# Nanobody mutations against a DUF2267 domain-containing protein

Target, DUF2267 domain-containing protein: MTVPSTFVHASRDLERFLLDARDELSHATTHQTWQSVLAVLVTFPARLTAEQGLVFADALPPLLAAMFLQDWDRSQPPKPFAGRAELAREAMAFRGDHNIIPESGIADVARALRRHVEPQAFERALAELPPGARAFWAVE

Starting nanobody, numbered sequentially along the chain: EVQLVESGGGLVQAGESLRLSCAASGSTSNIVMAGWYRQPPGKQREGVAAITVLGAEIYAESVKGRFAISKANAKNTVYLQMNSLRPEDTAVYYCKVWKAHGSYWGQGTQVTVSS

Nothing here is measured; every structure and outcome is a computed prediction.

## Round 1

M33A: a better binder, by prediction. In CDR1, Met33 lies against target Ala65, Ala66 and Leu69, whereas alanine only grazes Ala66. Binder Val32 also loses target Pro62. In exchange, framework Tyr37 gains packing and a hydrogen bond to the backbone of target Leu54, and binder Trp98 reaches target Ala57. Removing the long methionine may let the nanobody settle closer to these helical residues. The mutant becomes the incumbent.

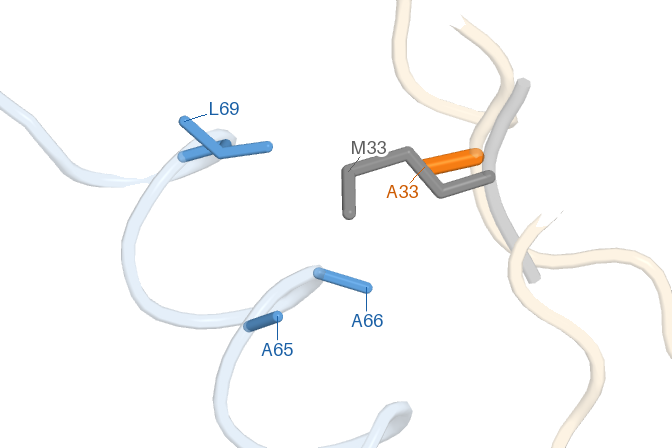
M33A beside target Ala65, Ala66 and Leu69, with the old side chain gray, the new one orange and target residues blue. In every panel, a dashed line is a polar contact in that particular model; the discussion ignores those that don't recur across predictions.

## Round 2

Bottom line on A33S+Y59I+H101T+G102S: much poorer predicted binding. All four positions make only marginal contact before and after: binder 33 with target Ala66, CDR2 position 59 with target Ala50, and the CDR3 pair around target Ser11, Asp13 and Pro62. The clearer losses lie elsewhere. Binder Glu61 gives up its backbone hydrogen bond to target Glu51, while binder Trp98 and Ala100 leave target Ala57 and Leu63. This suggests a shifted fit, with no single mutation identifiable as the cause. The incumbent stays.

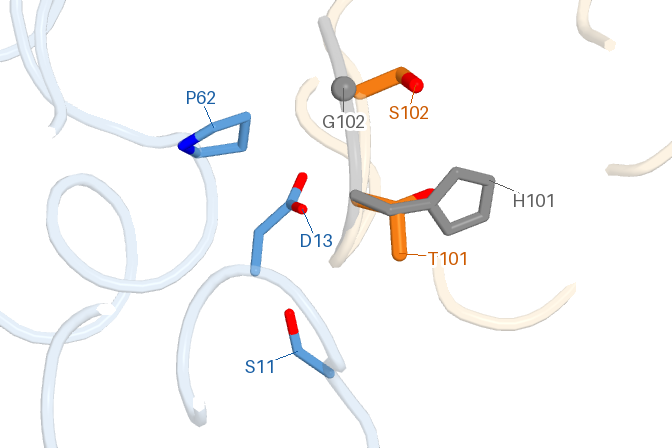
H101T and G102S near target Ser11, Asp13 and Pro62.

## Round 3

K99S within CDR3 is predicted to favor binding to the target. Lysine and serine alike only brush target Pro62, but the neighboring binder Trp98 gains a hydrogen bond to the backbone of target Ala57. The benefit is plausibly indirect, arising from how the loop presents the tryptophan. Ser99 is carried forward.

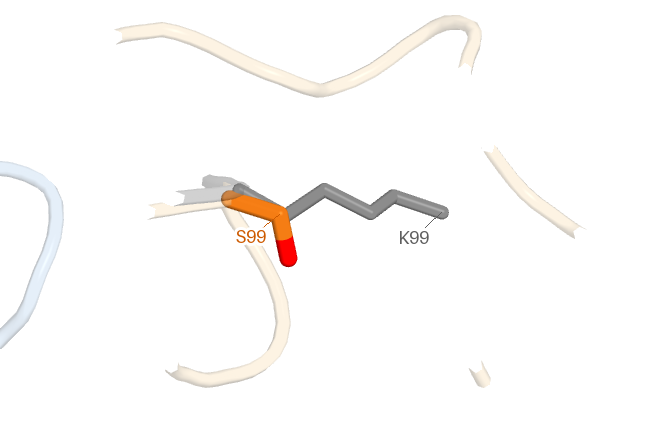
K99S, with no target residue near enough to draw.

## Round 4

The binder receives A56K+E57T+I58V+A100S, and the computed outcome for binding is an improvement. In CDR2, Lys56 keeps alanine's contact with target Gln70 and adds hydrogen bonds to the backbone of target Gln70 and Trp72, as a long side chain ending in an amine can. Val58 retains target Leu54 and Trp72 but sheds isoleucine's contacts with target Ala50, Leu69 and Arg74.

Binder position 57 has no stable contact either way, and position 100 in CDR3 stays against target Leu63. The new hydrogen bonds are an attractive explanation, although the lysine is not tested alone. All four mutations join the incumbent.

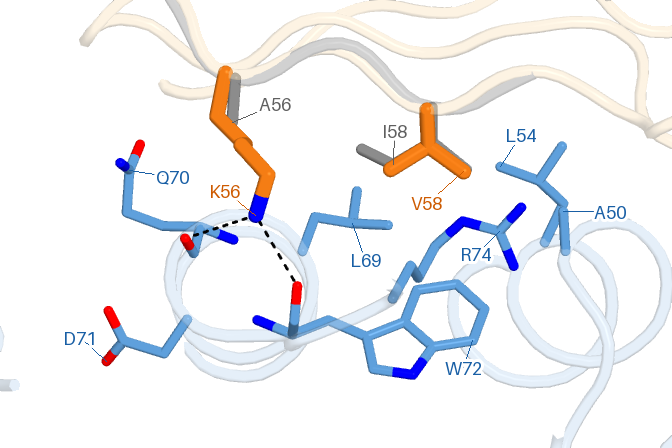
I58V and A56K among target residues including Leu54, Gln70, Trp72 and Arg74.

## Round 5

Relative to the incumbent, L54Q is predicted to bind about the same. Binder Leu54 in CDR2 rests against target Gln70, and glutamine keeps that contact while adding a hydrogen bond. The bond may merely repay the cost of taking two polar groups out of water. Leucine is retained.

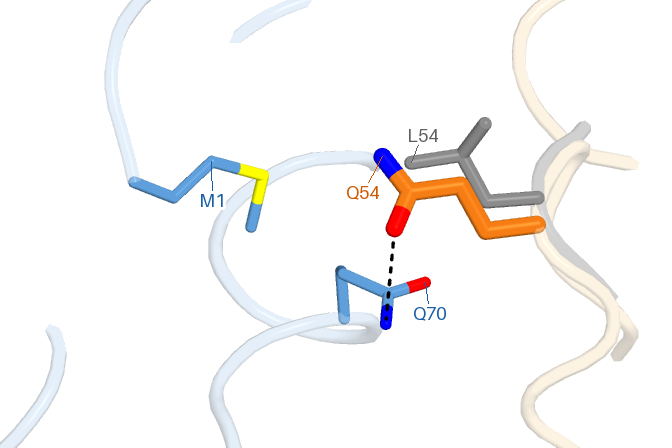
L54Q with target Met1 and Gln70.

## Round 6

S99P renders the modelled binder far less potent at binding the target. Proline, like serine, hardly meets target Pro62, and binder His101 even gains a hydrogen bond to target Asp13, so the contacts do not explain the drop. Proline restricts the backbone and removes its amide hydrogen, which could strain CDR3. Ser99 stays.

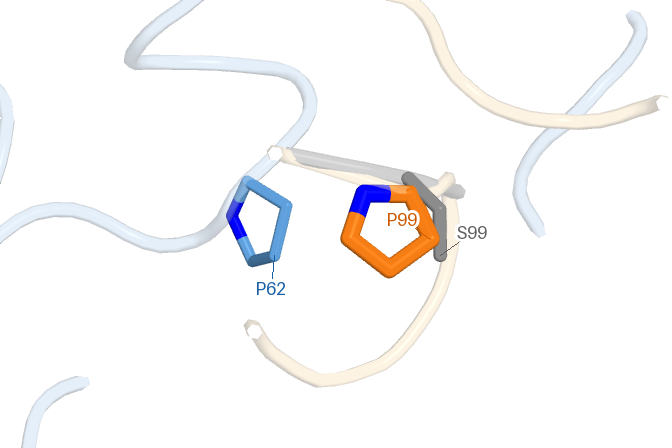
S99P next to target Pro62.

## Round 7

V53F+V58I+W98Y+S99K: a far worse binder in the prediction. In CDR2, Phe53 adds target Met67 to its contact with Phe7, and Ile58 trades target Leu54 for Leu69 while keeping Trp72. Binder Lys56 gains a hydrogen bond to the target Leu69 backbone.

In CDR3, Tyr98 still covers target Pro62 and Ala65 but loses both the packing and the hydrogen bond at Ala57. Lys99 remains peripheral, and binder Ser100 comes off target Leu63. Undoing the favorable K99S and losing the indole are both plausible causes, but they cannot be separated here. The set is dropped.

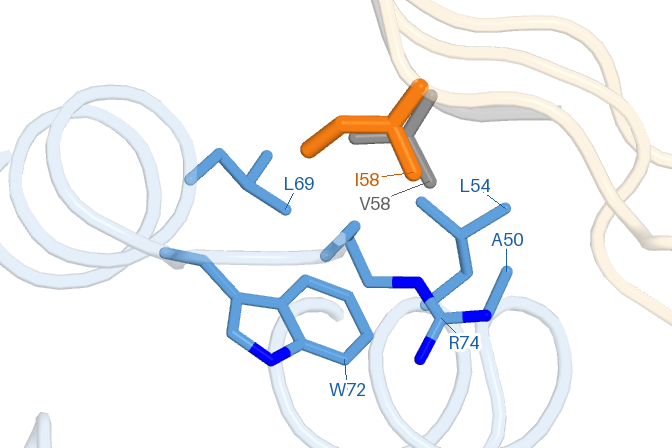
V58I with target Ala50, Leu54, Leu69, Trp72 and Arg74.

## Round 8

Bottom line on S100T: predicted binding essentially unaffected. Both small hydroxyl side chains sit against target Leu63 from CDR3, and threonine's extra methyl finds no new partner. The incumbent keeps Ser100.

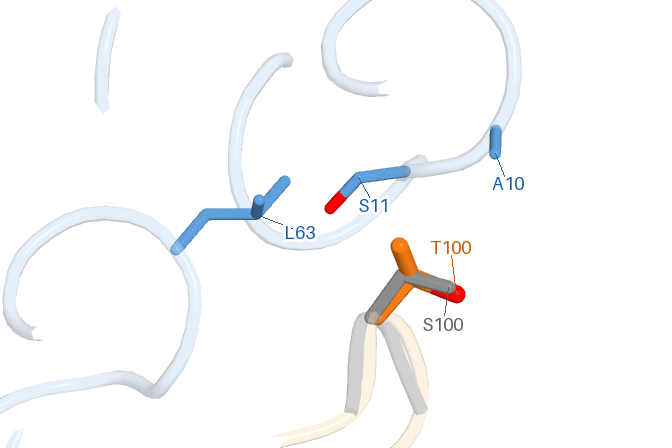
S100T near target Ala10, Ser11 and Leu63.

## Round 9

L54A within CDR2 has a roughly neutral influence on computed binding. Alanine gives up most of leucine's contact with target Gln70 at no evident cost. Together with L54Q, this suggests that the side chain at binder 54 contributes little. The incumbent is unchanged.

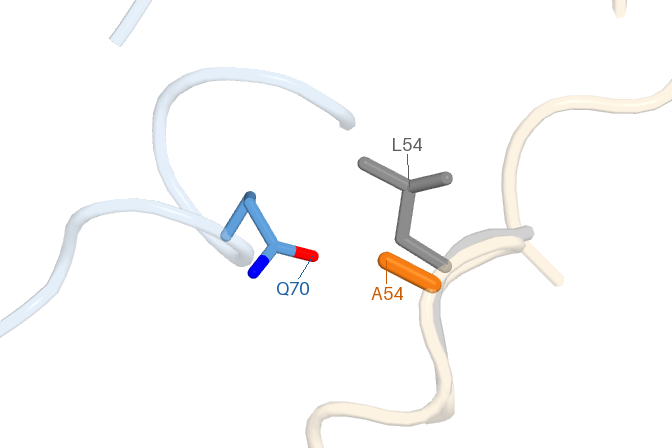
L54A beside target Gln70.

## Round 10

The binder receives S99E, and the expected outcome for binding is no appreciable change. Glutamate skims target Pro62 just as serine does. Since a longer, charged residue is tolerated at this CDR3 position, small size alone is unlikely to explain serine's advantage over lysine. Ser99 remains.

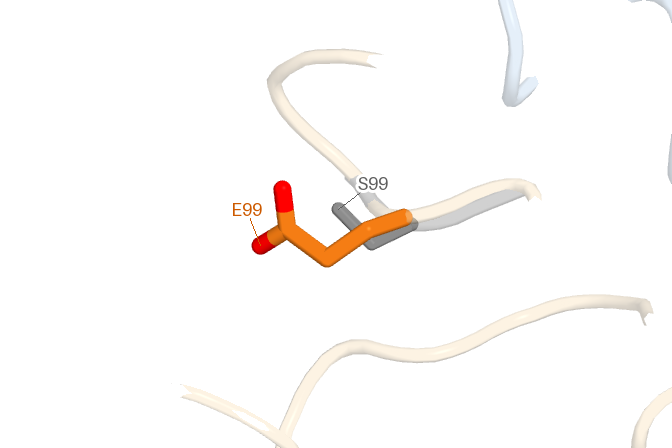
S99E, with no target residue within drawing range.

## Round 11

Relative to the incumbent, A50M+L54G+K96L+W98Y is predicted to bind worse. In CDR2, Met50 now presses on target Leu54 and Leu69, which alanine scarcely reaches, and Gly54 replaces packing against target Gln70 with a hydrogen bond from its own backbone.

In CDR3, Leu96 loses lysine's salt bridge to target Asp58 and its hydrogen bond to that residue's backbone. Tyr98 keeps the hydrogen bond to target Ala57 but not the packing there. Also lost are the contacts of binder Ala33 and Trp105 with target Ala66 and Asp58, and the bond from binder Lys56 to target Gln70. Depriving the aspartate of its countercharge is a likely cost, though it is not isolated. None of these mutations is kept.

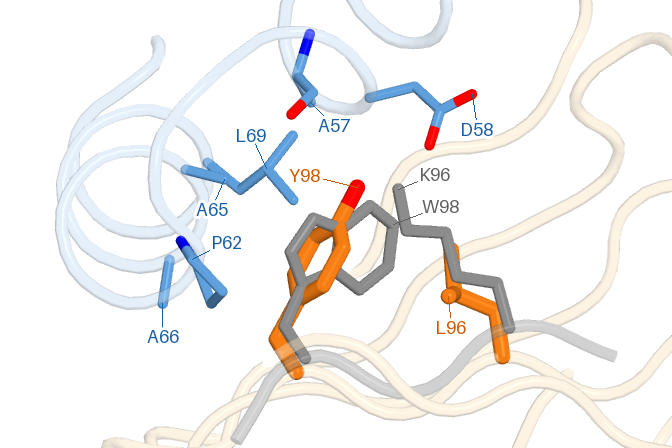
W98Y and K96L facing target residues including Ala57, Asp58, Pro62 and Ala65.

## Round 12

A33Y+V53F+V58I+W98Y is predicted to render the binder far less potent at binding the target. Tyr33 spreads from target Ala66 onto Ala65 and Leu69, recreating the footprint of Met33. Phe53 stays on target Phe7, Ile58 adds target Leu69, and binder Lys56 bonds to the backbone of that leucine. Tyr98 leaves target Ala57 and Ala65 and hydrogen-bonds to Asp58.

Meanwhile, binder Tyr37 loses its bond to target Leu54 and its packing on Asp58, and binder Lys96 loses its bond to the Asp58 backbone. This resembles round 1 in reverse, so bulk at position 33 may hold the surfaces apart, though the other mutations could contribute. The incumbent stands.

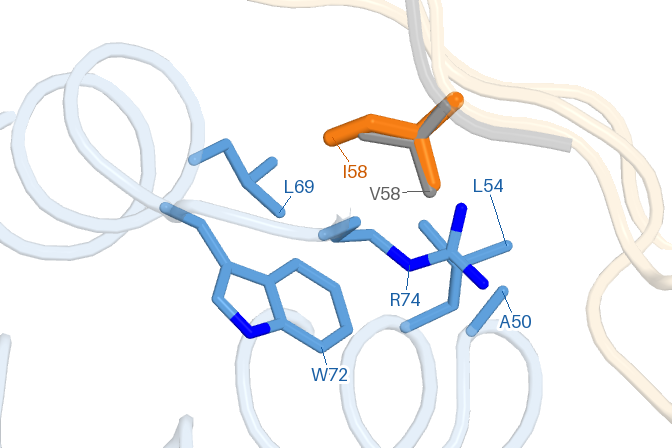
V58I amid target Ala50, Leu54, Leu69, Trp72 and Arg74.

## Round 13

V53N: no real change in predicted binding. Val53 in CDR2 leans on target Phe7, while the polar asparagine finds no lasting partner. This hydrophobic contact appears dispensable. Val53 is kept.

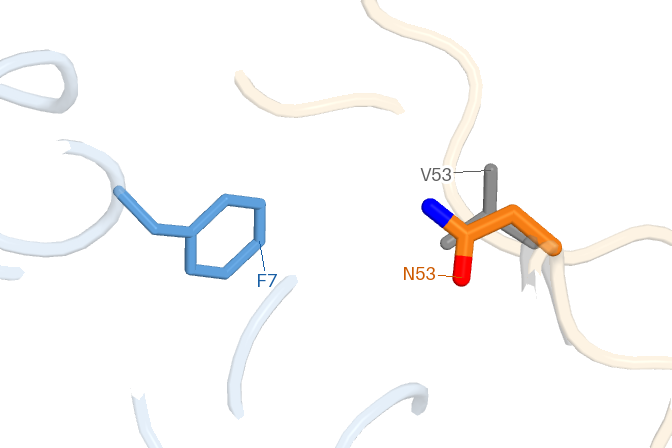
V53N near target Phe7.

## Round 14

Bottom line on A50I+L54Y+K56R+S100L: much poorer computed binding. In CDR2, Ile50 makes firmer contact with target Leu54 and Leu69, Tyr54 stays on target Gln70, and Arg56 reproduces lysine's hydrogen bonds. In CDR3, Leu100 extends from target Leu63 to Phe7 and Ala10. The only loss is binder Ala33 against target Ala66, so the contacts poorly explain a decline this large. Every replacement is bigger, which makes crowding a possibility. The set is discarded.

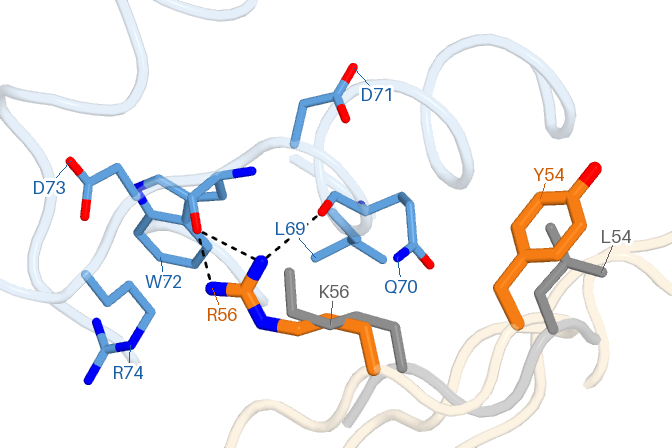
K56R and L54Y along the target stretch from Leu69 to Arg74.

## Round 15

S99N within CDR3 is predicted to disfavor binding to the target. The faint contact with target Pro62 persists, but binder Trp98 loses its hydrogen bond to the target Ala57 backbone. That bond appears with K99S and survives S99E, supporting the idea that position 99 acts through its neighbor. Proline fares badly without breaking the bond and presumably carries a separate cost. Ser99 stays.

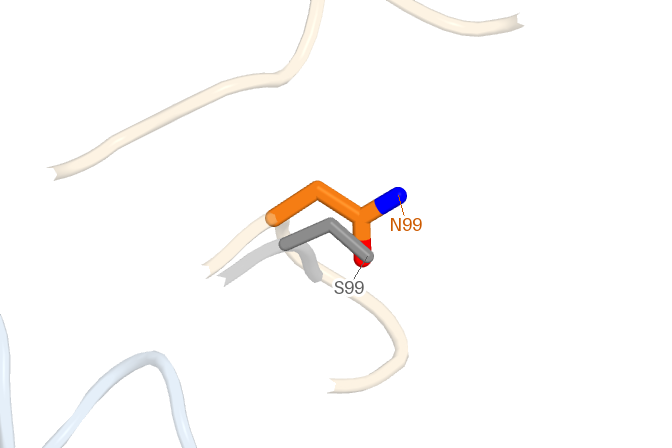
S99N, with no target residue close enough to show.

## Round 16

The binder receives V53G, and the modelled outcome for binding is about unchanged. Glycine removes this CDR2 contact with target Phe7, and binder Val32 also disengages from that ring. As with V53N, Phe7 seems to matter little. The incumbent is retained.

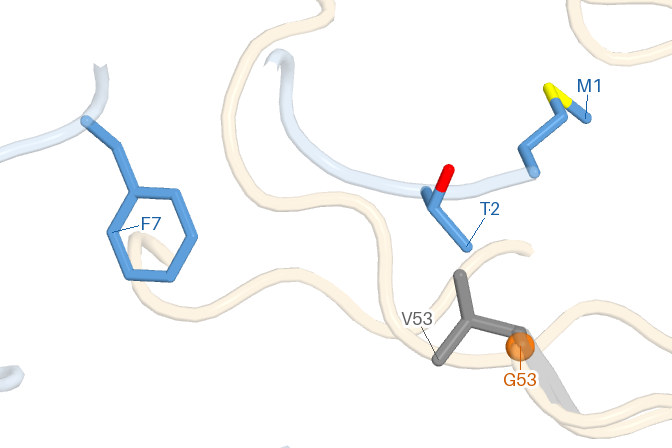
V53G with target Met1, Thr2 and Phe7.

## The resulting design

The best design is the incumbent from round 4, M33A+A56K+E57T+I58V+K99S+A100S. It is predicted to bind far better than the starting nanobody, and its interface is modelled with confidence.

Final sequence: EVQLVESGGGLVQAGESLRLSCAASGSTSNIVAAGWYRQPPGKQREGVAAITVLGKTVYAESVKGRFAISKANAKNTVYLQMNSLRPEDTAVYYCKVWSSHGSYWGQGTQVTVSS

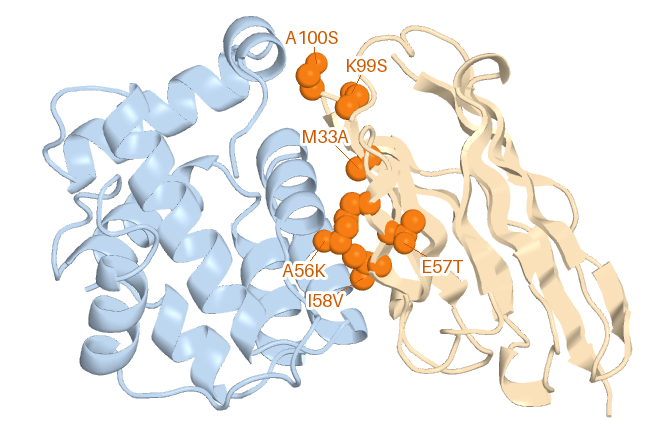
The whole final complex, with the target pale blue, the binder pale orange and side chains that differ from the start as orange spheres.

## What this target wants from a binder

The predictions favor a close fit against the target's helical surface, secured by hydrogen bonds to its backbone. In CDR3, Trp98 covers target Ala57, Pro62 and Ala65 and bonds to the Ala57 backbone, while positively charged Lys96 pairs with target Asp58. Framework Tyr37 bonds to the backbone of target Leu54. In CDR2, Thr52 bonds to target Gln70, Lys56 reaches the backbone of target Gln70 and Trp72, and compact, hydrophobic Val58 meets target Leu54 and Trp72. These roles are inferred from contacts and combined mutations, since none of these positions is changed alone.

The clearest preferences are for alanine over methionine at binder 33, and for serine or glutamate over lysine, asparagine and especially proline at 99. Binder 53 and 54 tolerate smaller or polar residues, and 100 accepts serine or threonine.

The predictions disfavor the combinations that replace Trp98 with tyrosine, remove the charge at 96, or add bulk at binder 33, 50 or, beyond threonine, 100. Extra contacts alone do not reliably improve predicted binding. The favored design keeps small side chains where the surfaces approach, which appears to let the tryptophan, tyrosine and lysines reach their partners.